Designing a minibinder against a Thermomonospora CBS domain protein

The target is a CBS domain containing protein from Thermomonospora.

Target sequence: MRARDIAIQVPTVAVGDSVTRTVRVMALGRLPGLIVVDERRRPRMVVPGTQILRMLVPRSYQEDPALARTVDEPHADLFWRELGELTIGDFLHDQDFRPVTVREDATLLEAAALMARRRTPLVVVVDRDGTMTGAVTLDRLLGSLALSAPQE

Starting binder, 81 residues: MSEEKFLEKAEKFKEKFPLLSGRLKFATDKEEQDNLLYAVIRAIKRVYGLEGITVDELHERLNKFFGRDLNKEIVRSALEN

Folding the sequences together gives this model.
């Protein structure tokens, strides 16, 4: 069984896409992470969903979530409006979110090893030109490995 | 870019992004300050333009505008990226 056999089609974003569109893409796609591609659909970044929250939520709220309940609705609305005017690329500077990629003929164990080593929630599947053809998520990978394992 | 033209762009940015501007002005966590600085510069560059400004000039003018000693290496990365 190869990466192409368990790969799924997932929505992607561009560096210039708004932060709010990015959040919508992840939520609607139930994605564990964000895949950023260029104009030729070559993967540029994979950013875990929790890391996106870490960049967007003020550190004071991360350190004391009770402070977030003091935010009234007009302030919360302005916060989200400002994020809608920013792009995901505005927040992704020197962070090394380089994608973990495999060819379509990669083995499941190869994908699993890379996912574990790189601590990534997904692996991007690419063709010979480096163009994204799909993604292997942790859920798909673990499910496939569990079905292949001897029962005990 | 002249100091007057930069100030015009910075004031427009502050008016459109009051919360982001306030976060950069008052953030105490260094990692958060660096991330916000990067985002502010990228947004000003994208929306209003920063043609003809050097890293040194931008750093000095941002320090003055925000009243802070901002990380120059982040300024370099954001402007040159």
């Amino acid at each position: 069984m190869r990466a192409r056999d368990i790969a799924i089609q997932v929505p992607t974003v561009a560096v210039g896409d708004s932060v709010t569109r990015t959040v919508r893409v992840m939520a609607l796609g139930r994605l564990p992470g964000l895949i950023v591609v260029d104009e030729r659909r070559r993967p540029r970044m994979v950013v875990p969903g929790t890391q996106i929250l870490r960049m967007l939520v003020p550190r004071s709220y991360q350190e004391d979530p009770a402070l977030a309940r003091t935010v009234d609705e007009p302030h919360a609305d302005l916060f989200w409006r400002e994020l809608g005017e920013l792009t995901i690329g505005d927040f992704l500077h020197d962070q090394d979110f380089r994608p973990v990629t495999v060819r379509e003929d990669a083995t499941l164990l190869e994908a699993a090893a890379l996912m574990a080593r790189r601590r990534t929630p997904l692996v991007v599947v690419v063709d010979r030109d480096g163009t994204m053809t799909g993604a292997v998520t942790l859920d798909r990978l673990l499910g496939s490995l569990a079905l292949s394992a001897p029962q005990e | 870019m002249s100091e007057e033209k930069f100030l015009e762009k910075a004031e427009k940015f502050k008016e459109k992004f009051p919360l982001l501007s306030g976060r950069l002005k008052f953030a105490t966590d260094k990692e958060e300050q660096d991330n916000l600085l990067y985002a502010v510069i990228r947004a000003i560059k994208r929306v209003y333009g920063l043609e003809g400004i050097t890293v040194d000039e931008l750093h000095e003018r941002l320090n003055k505008f925000f009243g802070r000693d901002l990380n120059k290496e982040i300024v370099r990365s954001a402007l040159e990226n």

All structures here are modelled complexes, and the binding outcomes are predicted from them rather than measured.

The first mutant is Lys16→Arg/Tyr38→Leu/Ala39→Lys/Arg46→Leu. In the starting binder, Lys16 and Arg46 form salt bridges with target Glu85 and Asp90, respectively, Tyr38 lies against target Asp90 and His93, and Ala39 against target Asp90 and Phe91. These swaps likely make a much looser binder. The model finds no reliable placement for it. Losing the Arg46 salt bridge and crowding position 39 are both plausible causes, and the starting sequence remains our working design.

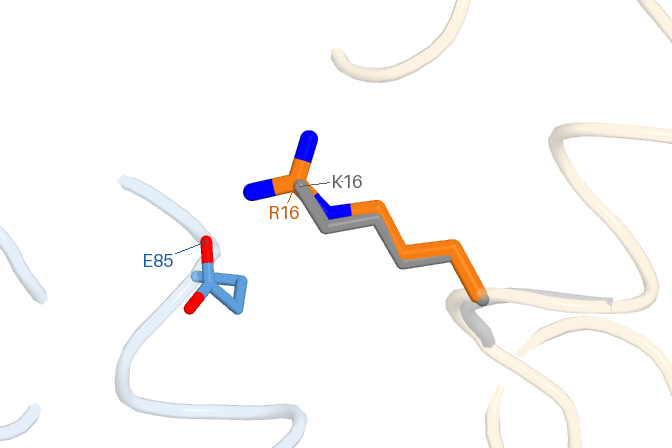
Lys16→Arg near target Glu85, overlaid on the earlier pose, with the old side chain gray, the new one orange and target residues blue. Dashes in these pictures mark polar contacts in a single prediction; the text goes by what most predictions agree on, which may be fewer bonds.

Next is Leu19→Ile/Glu31→Tyr/Glu32→Asp/Tyr38→His. Leu19, in the binder's second helix, touches target His75, Leu78, Phe79 and Glu82. In the third helix, Glu31 pairs with target Arg54 and Arg59, Glu32 hydrogen-bonds to the backbone of that Arg59, and Tyr38 meets target Asp90 and His93. Predicted affinity turns out about unchanged. Ile19 loses target His75 and Tyr31 gives up the salt bridges, while Asp32 and His38 add hydrogen bonds to target Ser60 and Asp90, respectively. Gains and losses may cancel, and nothing is kept.

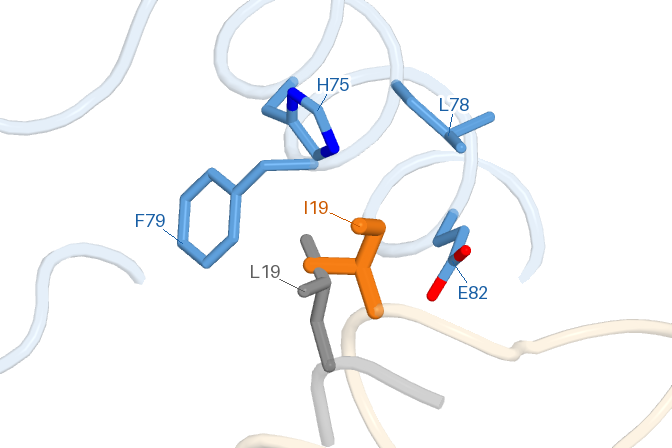
Leu19→Ile beside target His75, Leu78, Phe79 and Glu82.

Tyr38→Arg/Ala39→Val changes neighbors in the third helix that face target Asp90, Phe91 and His93. The computed result for binding is a gain over the working design. Arg38 hydrogen-bonds to target His93, and binder Arg42 now reaches the backbone of target Gly89, Asp90 and Leu92. Val39 loses alanine's backbone hydrogen bond to target Asp90 but offers more nonpolar surface to target Phe91. Either swap could be responsible, and both are carried forward.

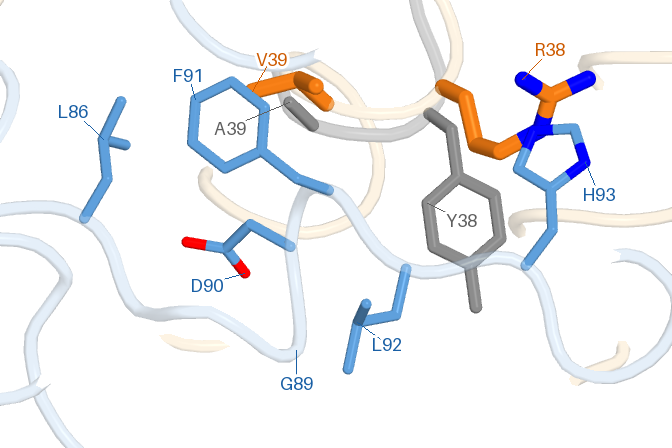
Tyr38→Arg/Ala39→Val with target Leu86 and Gly89 through His93.

In Glu32→Gln/Val39→Lys, the old glutamate touches target Arg59 and the valine touches target Asp90 and Phe91. This binder is expected to bind far less tightly, and its position on the target becomes uncertain. Both mutants with Lys39 fare badly, suggesting that a long, charged side chain fits poorly here despite the nearby aspartate. Removing the charge at binder position 32 may also cost something.

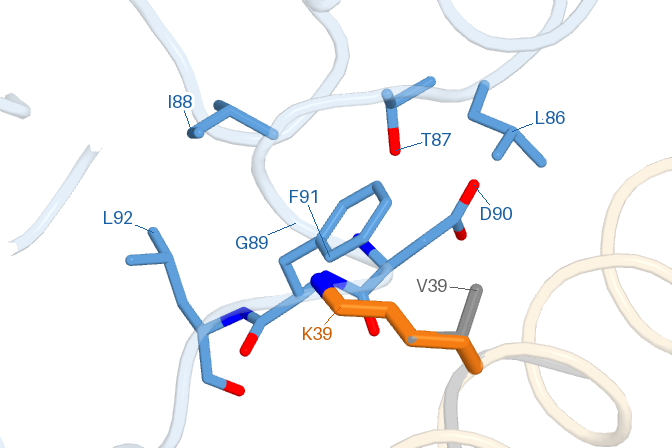
Val39→Lys overlaid on the earlier pose, with target Leu86 through Leu92.

Leu19→Phe/Leu20→Met/Arg42→Tyr/Ala43→Pro involves two helices. Both leucines hydrogen-bond through their backbones to target Glu82, Arg42 binds the target backbone around Asp90, and Ala43 grazes target Leu86 and Asp90. In the prediction, these swaps lower affinity sharply. No trustworthy complex emerges. Proline lacks the amide hydrogen a helix needs, so Pro43 is a natural suspect, though it is not tested alone.

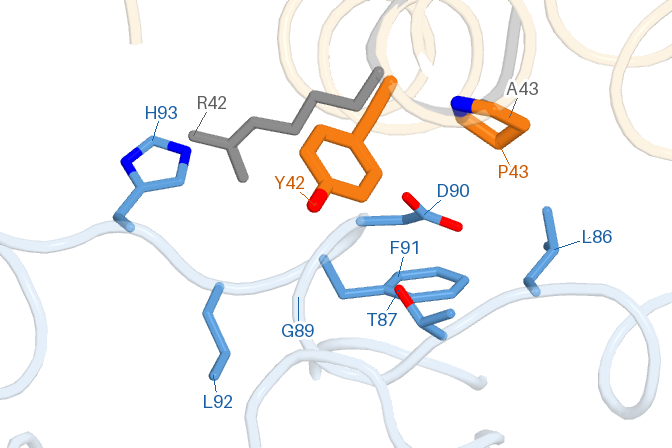
Arg42→Tyr/Ala43→Pro overlaid on the earlier pose, near target Leu86, Asp90 and His93.

Pro18→His/Val39→Leu replaces a proline that only brushes target Leu78 and Glu82, and the valine against target Asp90 and Phe91. It likely makes the binder much looser. His18 gains a backbone hydrogen bond to target Glu82 and Leu39 reaches target Leu86, but the whole binder shifts. Its Leu20 leaves target Leu86, and its Glu32 no longer rests on target Arg59. Leucine may be too large for position 39, making its new contact at the expense of others.

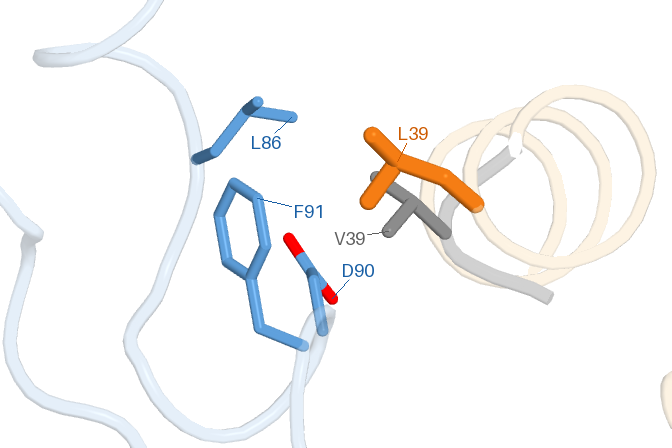
Val39→Leu with target Leu86, Asp90 and Phe91.

In Leu7→Ile/Leu20→Tyr/Arg38→Tyr/Ile44→Leu, Leu20 touches target Glu82 and Leu86, Arg38 hydrogen-bonds to target His93, and the other two have no steady target contact. Modelled affinity comes out higher. Tyr20 keeps the backbone hydrogen bond and spreads across target Glu82, Leu83 and Leu86. The restored Tyr38 lies along target Leu92 and His93, bonding to the leucine's backbone. Binder Val39 now reaches target Leu86, and binder Asp29 is no longer close to the like-charged target Glu63, although binder Arg42 loses backbone hydrogen bonds. Broader packing by the tyrosines is a reasonable explanation, but no swap is isolated. All four enter the working design.

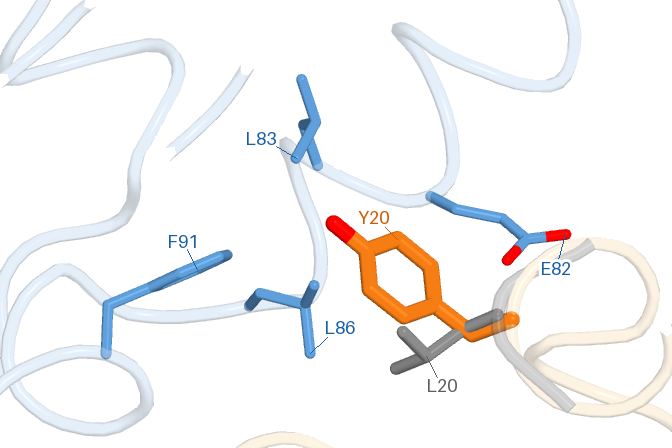
Leu20→Tyr with target Glu82, Leu83, Leu86 and Phe91.

Leu19→Arg/Glu32→Asp alters the leucine on the target's His75, Leu78 and Phe79 patch, and the glutamate beside target Arg59 and Ser60. For binding, the predicted result is a large loss against the working design. Arg19 keeps target Leu78 and Glu82 but loses His75 and Phe79. Asp32 actually adds contacts and was tolerated earlier, so the likelier cause is putting a charge on a largely nonpolar patch.

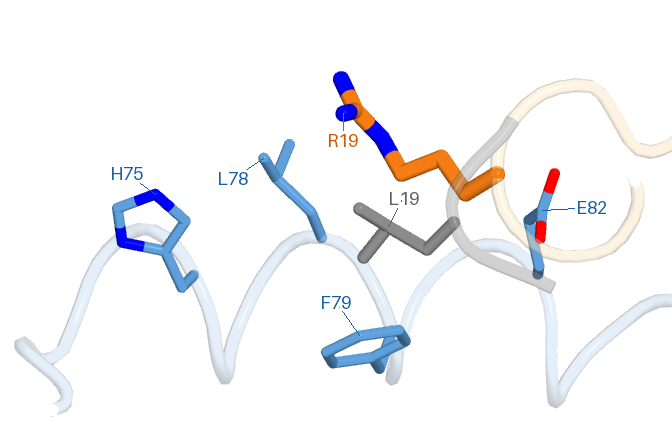
Leu19→Arg with target His75, Leu78, Phe79 and Glu82.

Now take Phe17→Trp/Arg46→Leu. Phe17, in the loop before the binder's second helix, rests against target Glu82, Glu85 and Leu86. Arg46 hydrogen-bonds to the target's Glu85 backbone, touches its Thr87 and pairs with its Asp90. The mutant is predicted to bind much less tightly, with no dependable docking position. Leucine cannot make arginine's polar interactions, and tryptophan may overfill the phenylalanine's space.

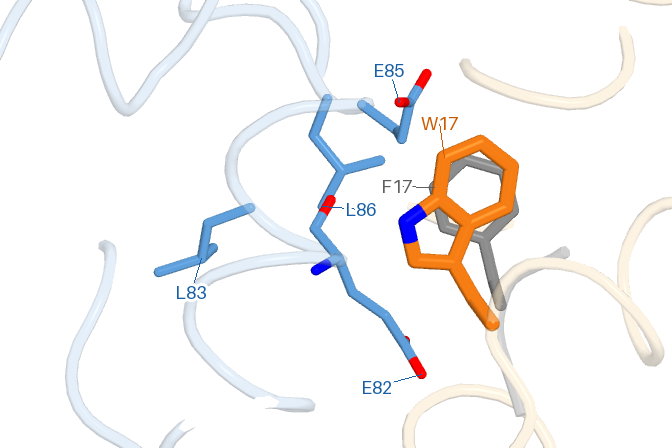
Phe17→Trp overlaid on the earlier pose, with target Glu82, Leu83, Glu85 and Leu86.

Phe17→His/Leu19→Arg/Tyr38→Leu/Arg46→Ser changes the binder residues that meet target Leu86, Phe79, His93 and Asp90, respectively. Together the swaps lower computed affinity greatly. The binder has no well-defined placement, perhaps because nonpolar packing and a salt bridge are disturbed at once. We cannot apportion the damage.

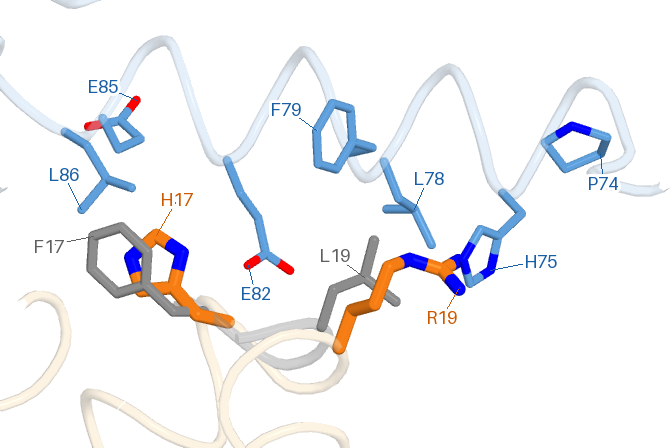
Leu19→Arg/Phe17→His overlaid on the earlier pose, near target His75, Phe79, Glu82 and Leu86.

Glu32→Asp/Val39→Ile shortens the acid beside target Arg59 and Ser60, and adds a carbon to the valine against target Leu86 and Phe91. This likely gives a looser binder. Ile39 keeps the same partners, but Asp32 lacks the hydrogen bond to target Ser60 this time, and binder Leu19 slips off target His75. Even this small enlargement at position 39 may disturb the fit, though the aspartate could contribute.

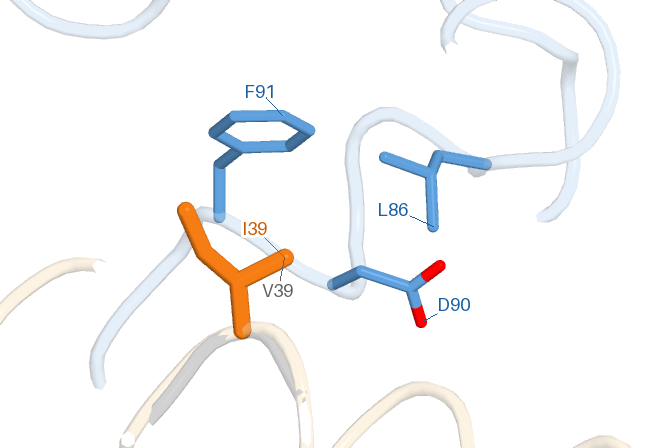
Val39→Ile with target Leu86, Asp90 and Phe91.

Arg46→Lys/Ser77→Thr swaps the arginine spanning target Glu85, Thr87 and Asp90, along with a serine in the binder's fifth helix that just skims target His93. Predicted affinity turns out far lower, and the model cannot settle on a complex. Since Ser77 is peripheral, this suggests that positive charge is not enough at position 46. Arginine's broad guanidinium group can bridge a carboxylate and a backbone carbonyl more readily than lysine's amine can.

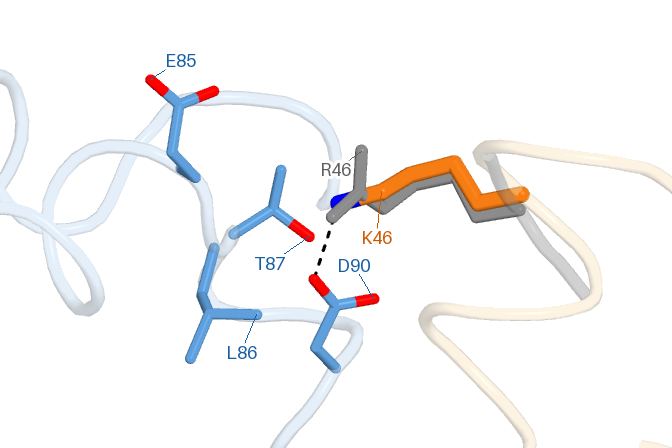
Arg46→Lys with target Glu85, Leu86, Thr87 and Asp90.

In Phe17→His/Glu31→Tyr, the old ring contacts target Glu82, Glu85 and Leu86, and the glutamate forms a salt bridge with target Arg59. The modelled result is a large loss of binding, with no convincing pose. Tyr31 appeared earlier in a mutant that held level, so suspicion falls on His17, whose smaller, polar ring is probably a poor partner for target Leu86.

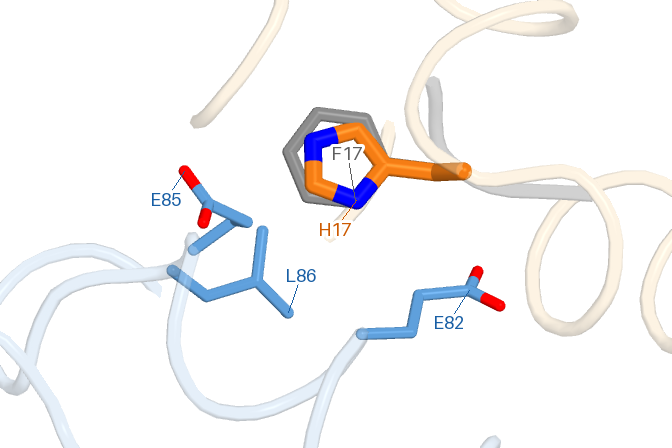
Phe17→His with target Glu82, Glu85 and Leu86.

Phe17→Asp/Pro18→Leu changes that same phenylalanine and the adjacent proline, which now leans on target Glu82. This binder is expected to hold the target far less tightly. Its placement is unresolved, but aspartate would remove the aromatic surface and bring negative charge near target Glu82 and Glu85. Losing proline could also loosen the start of the binder's second helix.

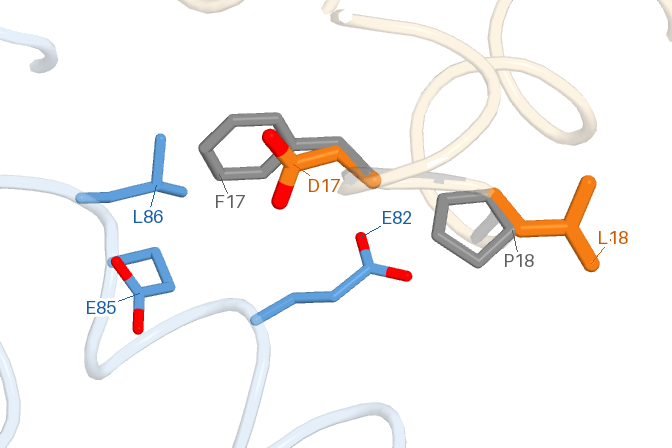
Phe17→Asp/Pro18→Leu overlaid on the earlier pose, with target Glu82, Glu85 and Leu86.

Pro18→Tyr/Tyr38→Leu/Arg42→Tyr/Arg46→Tyr replaces the proline by target Glu82, the tyrosine along target Leu92 and His93, and both arginines at target Asp90. The swaps cut predicted affinity steeply. There is no reliable complex to inspect, but leaving that aspartate without either positive partner is a plausible cause.

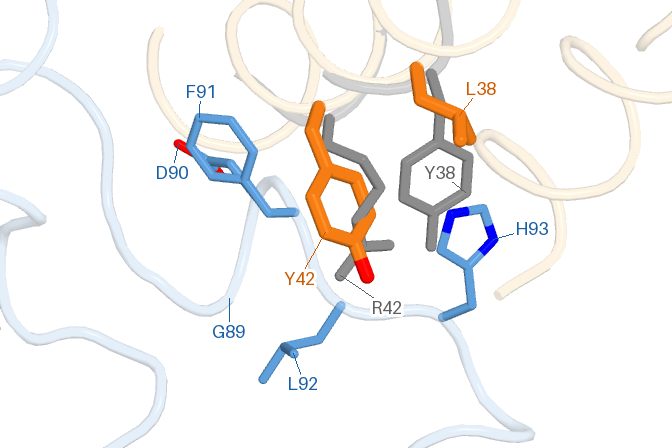
Tyr38→Leu/Arg42→Tyr overlaid on the earlier pose, with target Gly89 through His93.

In Glu31→Ala/Glu32→Asp/Tyr38→Lys/Asn81→Ala, the glutamates flank target Arg59, Tyr38 covers target Leu92 and His93, and the terminal Asn81 touches target Asp94. The swaps likely loosen binding. Ala31 and Asp32 still touch target Arg59, but the salt bridge from position 31 and the hydrogen bond from position 32 are gone. Lys38 and Ala81 make only glancing contact. Binder Arg42 picks up target His93, apparently too little to offset these scattered losses.

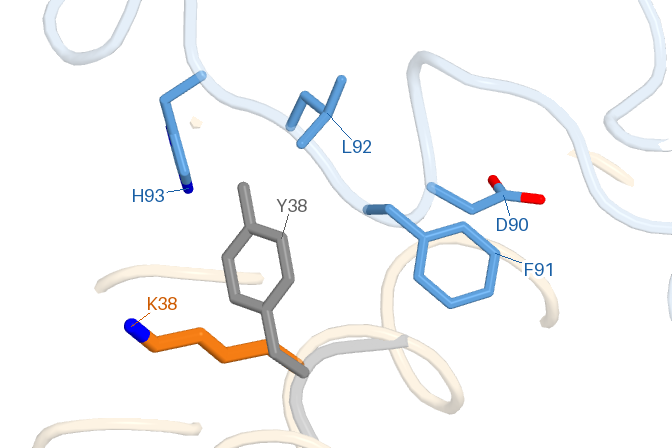
Tyr38→Lys with target Asp90, Phe91, Leu92 and His93.

Asp29→Ala/Val39→Leu/Arg42→Met/Ala43→Tyr changes a loop aspartate paired with target Arg59, and three helix residues facing target Leu86, Asp90 and Phe91. Computed affinity turns out much lower, and the binding geometry is uncertain. Extra bulk at binder positions 39 and 43 may hold the helix off the target, while two favorable charges are also removed.

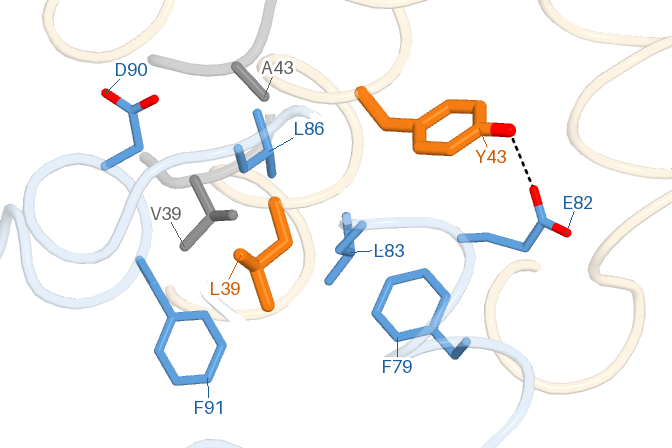
Val39→Leu/Ala43→Tyr near target Leu83, Leu86, Asp90 and Phe91.

Tyr38→Arg/Asn81→Phe replaces the tyrosine against target Leu92 and His93 and the asparagine against target Asp94. The predicted result is a loss of binding relative to the working design. Arg38 hydrogen-bonds to target His93 but gives up Leu92, Phe81 moves to target Phe97, and binder Arg42 regains backbone hydrogen bonds. These contacts don't clearly explain the loss. They do hint that the earlier gain with Arg38 owed more to its companion, Val39.

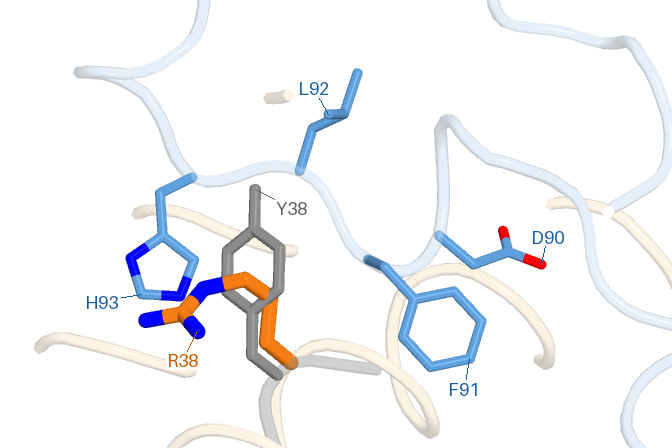
Tyr38→Arg with target Asp90, Phe91, Leu92 and His93.

The best design overall is therefore the working design from the seventh mutant. It differs from the start by Leu7→Ile/Leu20→Tyr/Ala39→Val/Ile44→Leu, is predicted to bind more tightly, and has a confidently modelled interface.

Final sequence: MSEEKFIEKAEKFKEKFPLYSGRLKFATDKEEQDNLLYVVIRALKRVYGLEGITVDELHERLNKFFGRDLNKEIVRSALEN

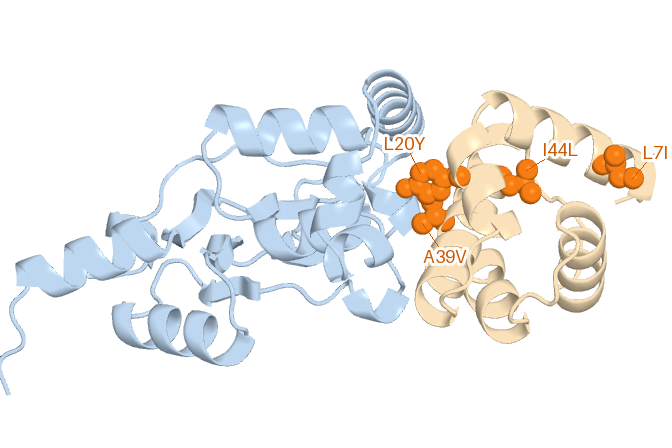
The final complex, with the target pale blue, the binder pale orange and side chains that differ from the start as orange spheres.

The predictions favor a binder that covers the target's surface from His75 to Leu86 with well-fitted nonpolar and aromatic side chains: phenylalanine at binder position 17, leucine at 19 and tyrosine at 20. The backbone at 19 and 20 hydrogen-bonds to target Glu82. Against target Leu86 and Phe91, they favor a compact valine at binder position 39, with Ala43 left small and Tyr38 lying along target Leu92 and His93.

Around this core, the favored charges complement the target's. Binder Arg46 and Arg42 meet target Asp90, binder Lys16 pairs with target Glu85, and the binder's acidic Asp29, Glu31 and Glu32 gather at target Arg59, where substitution seems better tolerated. The predictions disfavor replacing binder Phe17, Pro18 or either of those arginines, even with lysine at 46, putting a charge at 19, or going larger than valine at 39. Since every mutant combines swaps, these preferences are inferences, firmest where several mutants agree.